The target was a Knr4/Smi1-like domain-containing protein from Bacteroidota.

Target sequence: MLDFIERYFHSTDEGGMGSNVPASNEQISKLEDQLNLIFPNDYKEFLKFSNGFEGLINGFVVSFCPVEQIFQNTQINCGKFFPWAIYIGTNVNVEMFVIDKRQKPYQFGLLPFIAEANDFIPLGNTFERFIERLYNNTAFKRR

Starting binder: NTDKIDREELKKLLREAVENDDSVLMEGIQQMIIQAADTKEELKEFGKMFGDILDEVEEELEKENQ

Co-folded model of the target and the binder:
Amino acid sequence: MLDFIERYFHSTDEGGMGSNVPASNEQISKLEDQLNLIFPNDYKEFLKFSNGFEGLINGFVVSFCPVEQIFQNTQINCGKFFPWAIYIGTNVNVEMFVIDKRQKPYQFGLLPFIAEANDFIPLGNTFERFIERLYNNTAFKRR
Amino acid sequence: NTDKIDREELKKLLREAVENDDSVLMEGIQQMIIQAADTKEELKEFGKMFGDILDEVEEELEKENQ
């Protein structure tokens, strides 16, 4: 169980943890092969615990896409101009959440949908650290 | 350049997305802009237009709510 999920993820009256079937090890491994990377372990455990999420982190609306949608969303949002980025979610109307595979250890971070590569803001090399920094509102102070 | 994106149609879509808090439409609009751009220079140009229009829409909606 990922203790930080209960600490930082909050459901709304209309949303919450998705009703998606938890990701299987096989689905995750297939995706890793398609993307040519190995996900950080705590992110894989998140996918197996909650395959997606729509709700709040510190009062801000966020969406994490289920394992089934990561490859297509990566191609649509990142493939043309940011082939180094893997789309995993969004803080809705502002930025996408991505994994940067240009260097190891991989960084989770923020990238505007319409951006230059220098606009990427790394927020951590584990999913827990990324969520902690989102919750502390350091990344959401955008105009 | 701007001929690839109809500014008035983009503004109508952006107003609808902001007015209804429609995040799915907003994401779709951003994806259309990415698909319309053939170069990083065009992406930057379309991004500026997108931001300018959002500012206009937010100002117009604020005035209407007074």

All the structures and binding effects here were computed, and only experiments could confirm them.

## Candidate 1: Gln30→Glu

We begin in the binder's second helix, where Gln30 rested against the target's Phe113. The mutation Gln30→Glu kept the shape and added a negative charge. This candidate scored about level with the starting design, which remained the incumbent, our best design so far. Glutamate still lay against Phe113, and the binder's Phe50 picked up the target's Val94, to no evident benefit.

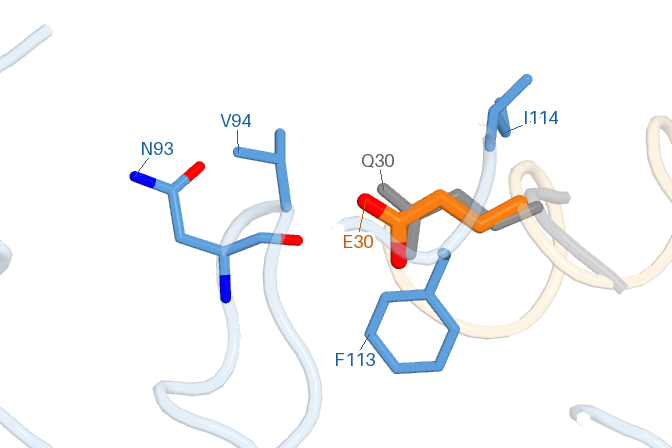
Gln30→Glu near Asn93, Val94, Phe113 and Ile114, with the old side chain in gray, the new one in orange and the target's residues in blue. The close-ups each come from a single predicted structure, whose polar contacts are dashed; a bond that most other predictions lack is treated as absent in the text.

## Candidate 2: Gln35→Met and Leu43→Lys

Gln35, in the second helix, made a backbone hydrogen bond with the target's Lys80. Leu43, in the third, nestled against the target's Phe81, Phe82 and Ile114. With Gln35→Met and Leu43→Lys together, the binder was less likely to bind, by the model, and had no reliable placement on the target. A charge among those oily side chains is a plausible cause, though either mutation could have contributed.

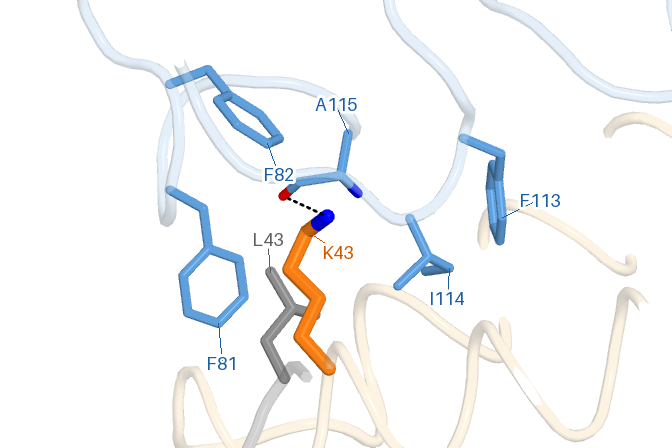
Leu43→Lys among the target's Phe81, Phe82 and Ile114.

## Candidate 3: Lys44→Arg

Next door, the binder's Lys44 formed a salt bridge with the target's Glu116. Lys44→Arg left the predicted binding essentially unchanged, and the incumbent stayed. Arginine kept the bridge and also leaned on Glu116, while the binder's Ile34 traded contact with the target's Phe81 for Asn77. Either positive side chain apparently served.

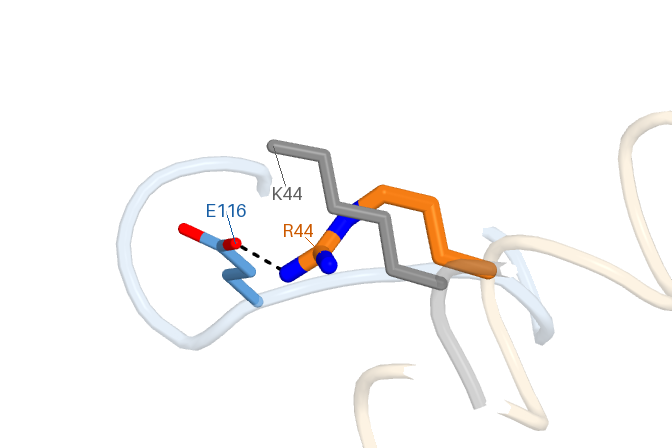
Lys44→Arg beside the target's Glu116.

## Candidate 4: Ser23→Thr

Ser23, in the binder's second helix, only grazed the target's Val92 and Asn93. Ser23→Thr added a methyl group, and the candidate scored neither above nor below the incumbent to any real degree. Threonine settled against Val92, but the binder's Lys44 lost its salt bridge to Glu116. These changes may have cancelled, or both may have been minor.

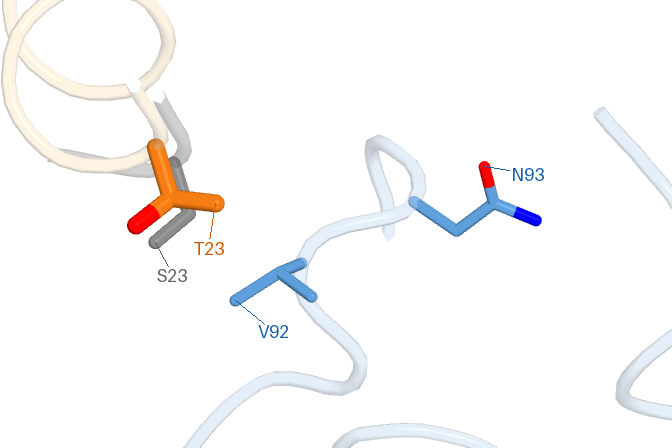
Ser23→Thr next to the target's Val92 and Asn93.

## Candidate 5: Glu27→Arg and Leu43→Ile

Glu27→Arg reversed the charge of a second-helix residue that hydrogen-bonded to the target's Tyr87. Leu43→Ile reshaped the side chain touching the target's Phe81, Phe82 and Ile114. The pair scored below the incumbent, and the model could not settle on a bound arrangement. Isoleucine is as oily as leucine but branches nearer the backbone, so it may have fitted poorly. The charge reversal could equally have been responsible.

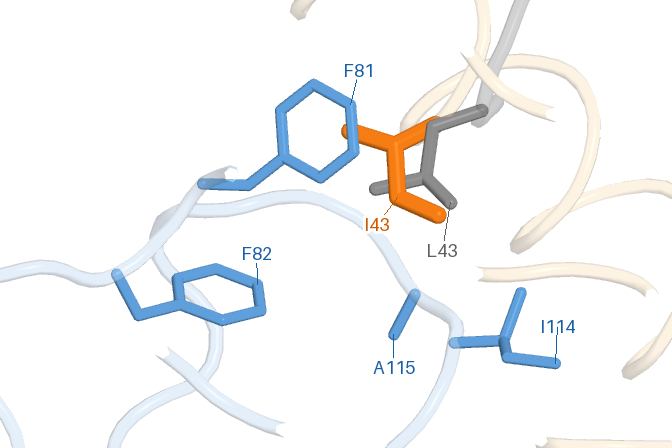
Leu43→Ile facing the target's Phe81, Phe82 and Ile114.

## Candidate 6: Lys40→Arg

Lys40, in the binder's third helix, lay along the target's Phe81. After Lys40→Arg, the binder was about as likely to bind as before, by the model. Arginine preserved that packing and added a hydrogen bond to the Phe81 backbone. An exposed hydrogen bond competes with water, which may be why this one did not unseat the incumbent.

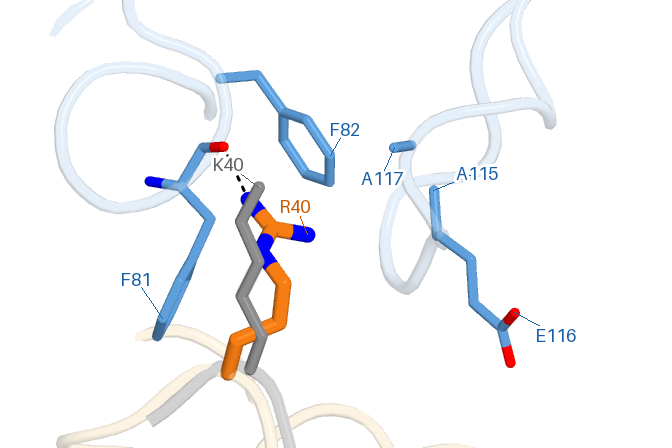
Lys40→Arg with the target's Phe81, Phe82 and Glu116 nearby.

## Candidate 7: Glu27→Gln

Now back to the binder's Glu27 and its hydrogen bond to the target's Tyr87. Glu27→Gln removed the charge while keeping the size. The result was a near tie, so the incumbent stood. Glutamine merely brushed the target's Thr90, and the bond to Tyr87 disappeared, as did one between the binder's Gln31 and the target's Asn77. Neither bond seemed essential.

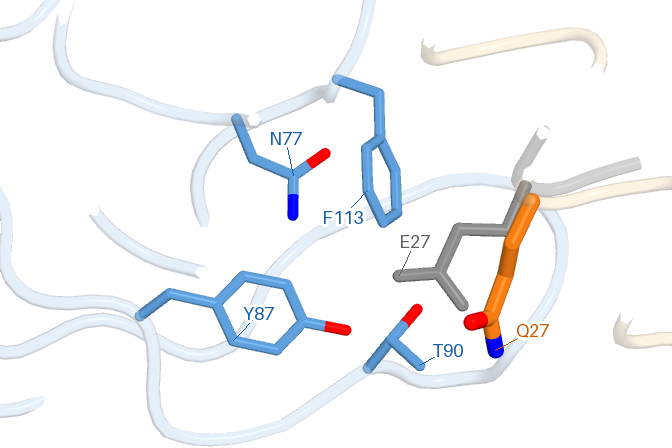
Glu27→Gln near the target's Asn77, Tyr87, Thr90 and Phe113.

## Candidate 8: Ala37→Trp

Ala37 sat in the loop between the binder's second and third helices, touching the target's Phe81 and making a backbone hydrogen bond with Lys80. Ala37→Trp made the binder far less likely to bind, by the model. No dependable complex emerged. The loop ran close to the target here, and a space that suited a methyl group probably could not hold tryptophan's double ring.

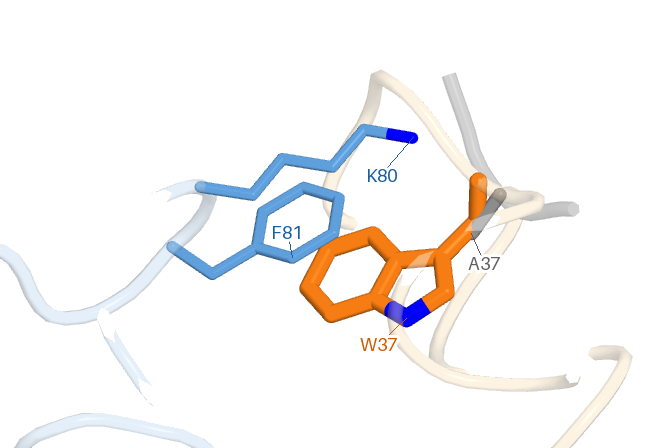
Ala37→Trp, laid onto the earlier design's pose, beside the target's Lys80 and Phe81.

## Candidate 9: Leu43→Ser

What about mutating the binder's Leu43 on its own? Leu43→Ser put a small polar group where leucine had met the target's Phe81, Phe82 and Ile114. It scored below the incumbent, and its position on the target was uncertain. Serine was presumably too short and too polar to cover that hydrophobic patch.

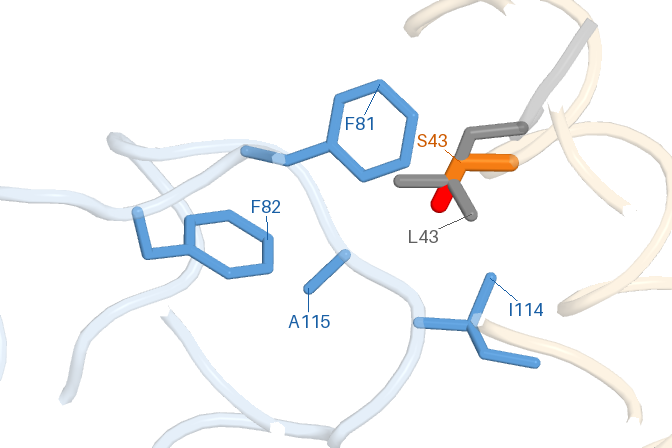
Leu43→Ser opposite the target's Phe81, Phe82 and Ile114.

## Candidate 10: Leu43→Glu

Leu43→Glu replaced the same leucine, between the target's two phenylalanines and Ile114, with an acid. By the model, this candidate was much less likely to bind than the incumbent. Again there was no trustworthy pose to inspect. Glutamate has more reach than serine, but burying its charge means giving up water, and these oily neighbors would offer little in return.

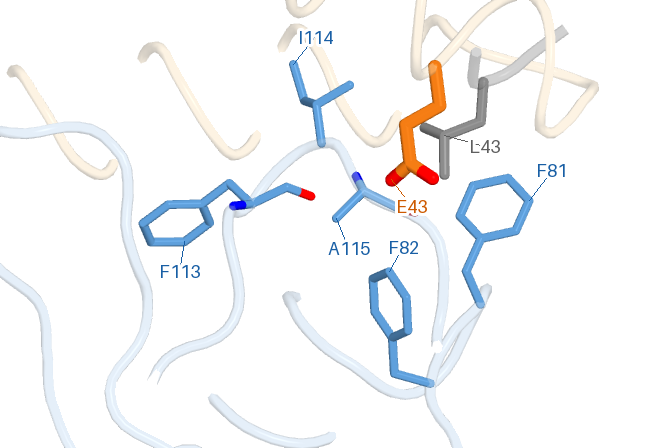
Leu43→Glu amid the target's Phe81, Phe82, Phe113 and Ile114.

## Candidate 11: Gln30→Ser and Gln31→Trp

In the binder's second helix, Gln30 touched the target's Phe113, while Gln31 lay against Ile76 and hydrogen-bonded to Asn77. Gln30→Ser shrank one and Gln31→Trp enlarged the other. Together they scored far below the incumbent, leaving the docking unresolved. Serine may have opened a gap, or tryptophan may have crowded the target's helix; this candidate could not distinguish the two.

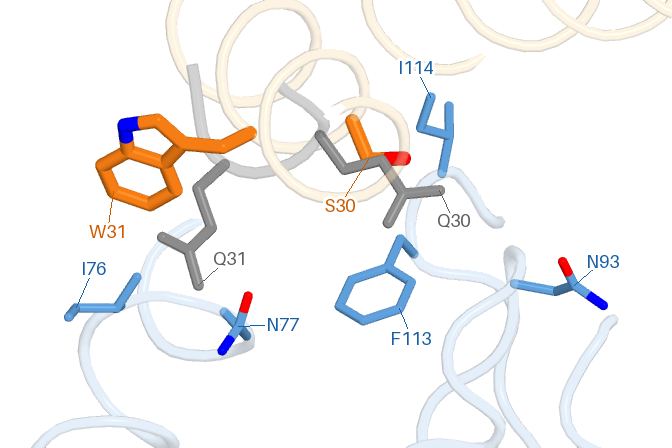
Gln30→Ser and Gln31→Trp across from the target's Ile76, Asn77 and Phe113.

## Candidate 12: Gln35→Tyr

Near the end of that binder helix, Gln35 met the target's Lys80 through a backbone hydrogen bond. With Gln35→Tyr alone, the binder was far more likely to bind, by the model, and this candidate became the incumbent.

Tyrosine kept the same bond, while the binder's Gln30 and Phe50 both gained contact with the target's Val94. Perhaps the helix sat more snugly overall. But the ring made no new steady contact, and Phe50 had reached Val94 in candidate 1 without benefit, so the contacts did not fully explain the gain.

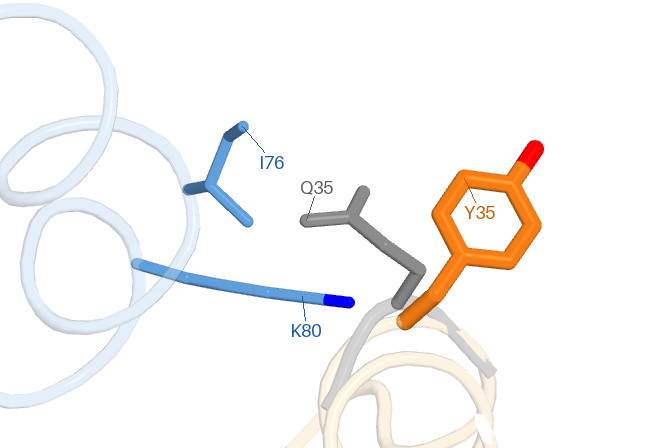
Gln35→Tyr beside the target's Ile76 and Lys80.

## Candidate 13: Glu27→Ile and Thr39→Asp

In the incumbent, now carrying Tyr35, the binder's Glu27 had no steady partner on the target, and Thr39, in the binder's loop, just skimmed the target's Phe81. Glu27→Ile and Thr39→Asp together scored far above it. Both were carried forward with Tyr35 as the new incumbent.

Ile27 packed against the target's Val92 and Phe113, whereas Asp39 stayed at the fringe of Phe81. Covering hydrophobic surface with isoleucine is an appealing explanation, particularly since neutral but polar glutamine had not helped earlier. Yet aspartate just ahead of a helix can stabilize its first turn, and neither mutation was tested alone.

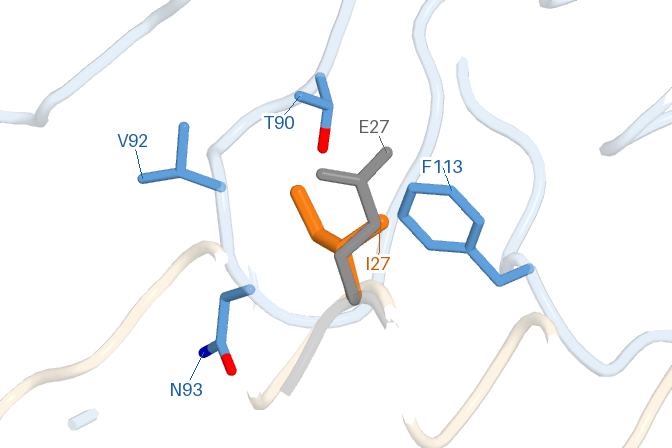
Glu27→Ile near the target's Thr90, Val92, Asn93 and Phe113.

## Candidate 14: Asn1→Ser

Asn1, at the binder's amino terminus, had no lasting contact with the target. Asn1→Ser scored much the same as the incumbent and was not kept. Serine made no steady contact either, as we might expect so far from the interface.

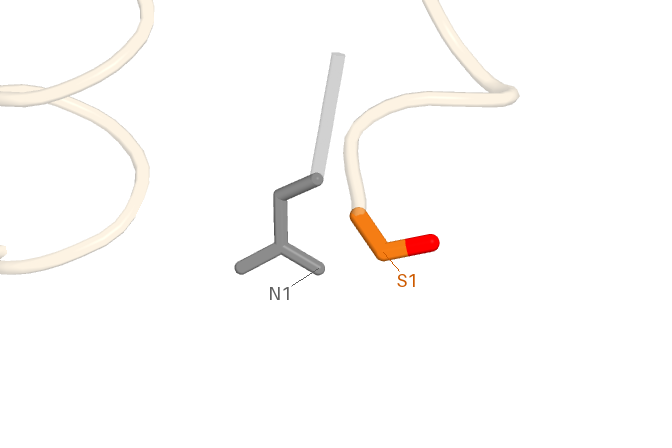
Asn1→Ser, with no target residue close enough to be drawn.

## Candidate 15: Leu43→Arg

The binder's Leu43 still lay against the target's Phe81, Phe82 and Ile114. Leu43→Arg dropped the candidate far below the incumbent in predicted binding.

Arginine touched the target's Phe81 and Ala115, hydrogen-bonded to the Ala115 backbone and formed a salt bridge with Glu116. The binder's Tyr35 also reached the target's Ile76. Notice, though, that the packing with Phe82 and Ile114 was gone. The new polar contacts apparently could not replace that hydrophobic fit, consistent with the serine and glutamate results.

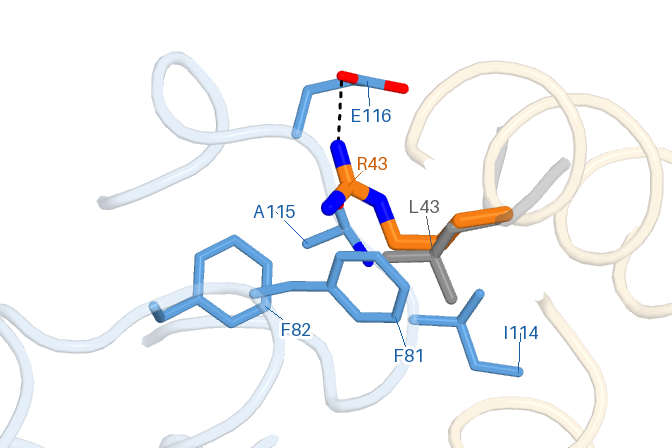
Leu43→Arg among the target's Phe81, Phe82, Ile114, Ala115 and Glu116.

## Candidate 16: Gln31→Ser and Ala36→Tyr

The binder's Gln31 packed against the target's Ile76 and hydrogen-bonded to Asn77, while Ala36, at the end of the same helix, hardly reached the target's Lys80. Gln31→Ser with Ala36→Tyr was less likely to bind, by the model, and the incumbent held. Serine retained the Asn77 bond but lost Ile76, tyrosine stayed marginal to Lys80, and the binder's Ile34 gained contact with Asn77. Losing Ile76 may have been the cost, although the tyrosine could also have contributed.

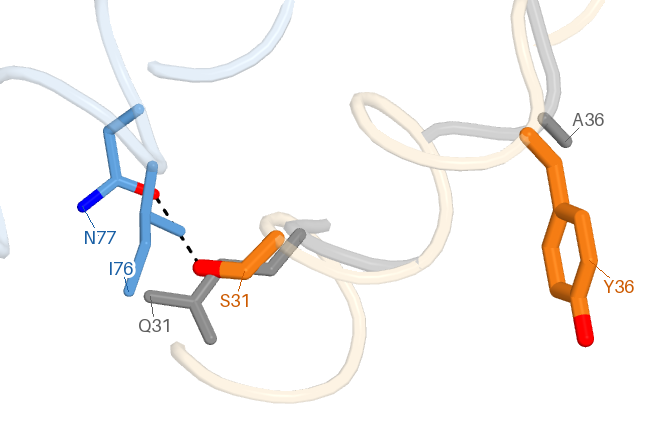
Gln31→Ser and Ala36→Tyr, with the target's Ile76 and Asn77.

## The design and its interface

The best design overall was candidate 13, carrying Glu27→Ile, Gln35→Tyr and Thr39→Asp. It scored far above the start, with a confidently predicted interface.

Final binder: NTDKIDREELKKLLREAVENDDSVLMIGIQQMIIYAADDKEELKEFGKMFGDILDEVEEELEKENQ

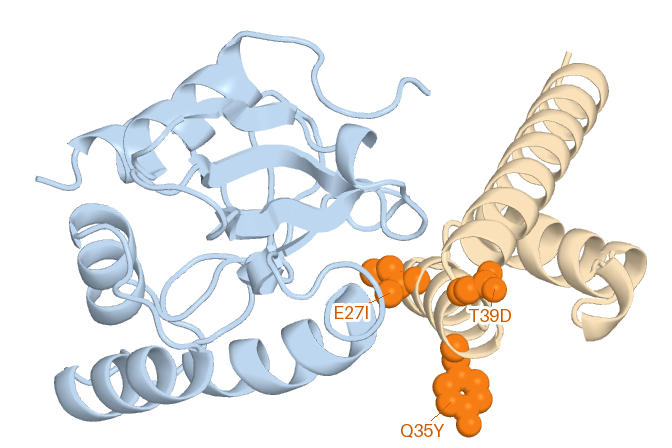
The whole final complex, with the target in pale blue, the binder in pale orange and the side chains that differ from the start as orange spheres.

So what did this target want? The predictions favored hydrophobic side chains fitted against its loops. Binder position 43 was best left as leucine, against the target's Phe81, Phe82 and Ile114. Around it, the binder's Ile33, Ile34 and Phe50 together covered the target's Phe81, Val94, Phe113 and Ile114, and Met26 lay against Asn93, though these positions were never varied.

The gains came from tyrosine at binder position 35, and from isoleucine at 27, facing the target's Val92 and Phe113, paired with aspartate at 39. Small alanine suited position 37, beside the target's Lys80 and Phe81. Glutamine was the safest choice at 31, reaching both Ile76 and Asn77 on the target. Position 30 accepted glutamine or glutamate, 23 took serine or threonine, and 40 and 44 took lysine or arginine.

The predictions argued against small polar or charged residues at 43, against tryptophan's bulk at 37, and against trading hydrophobic packing for extra hydrogen bonds and salt bridges.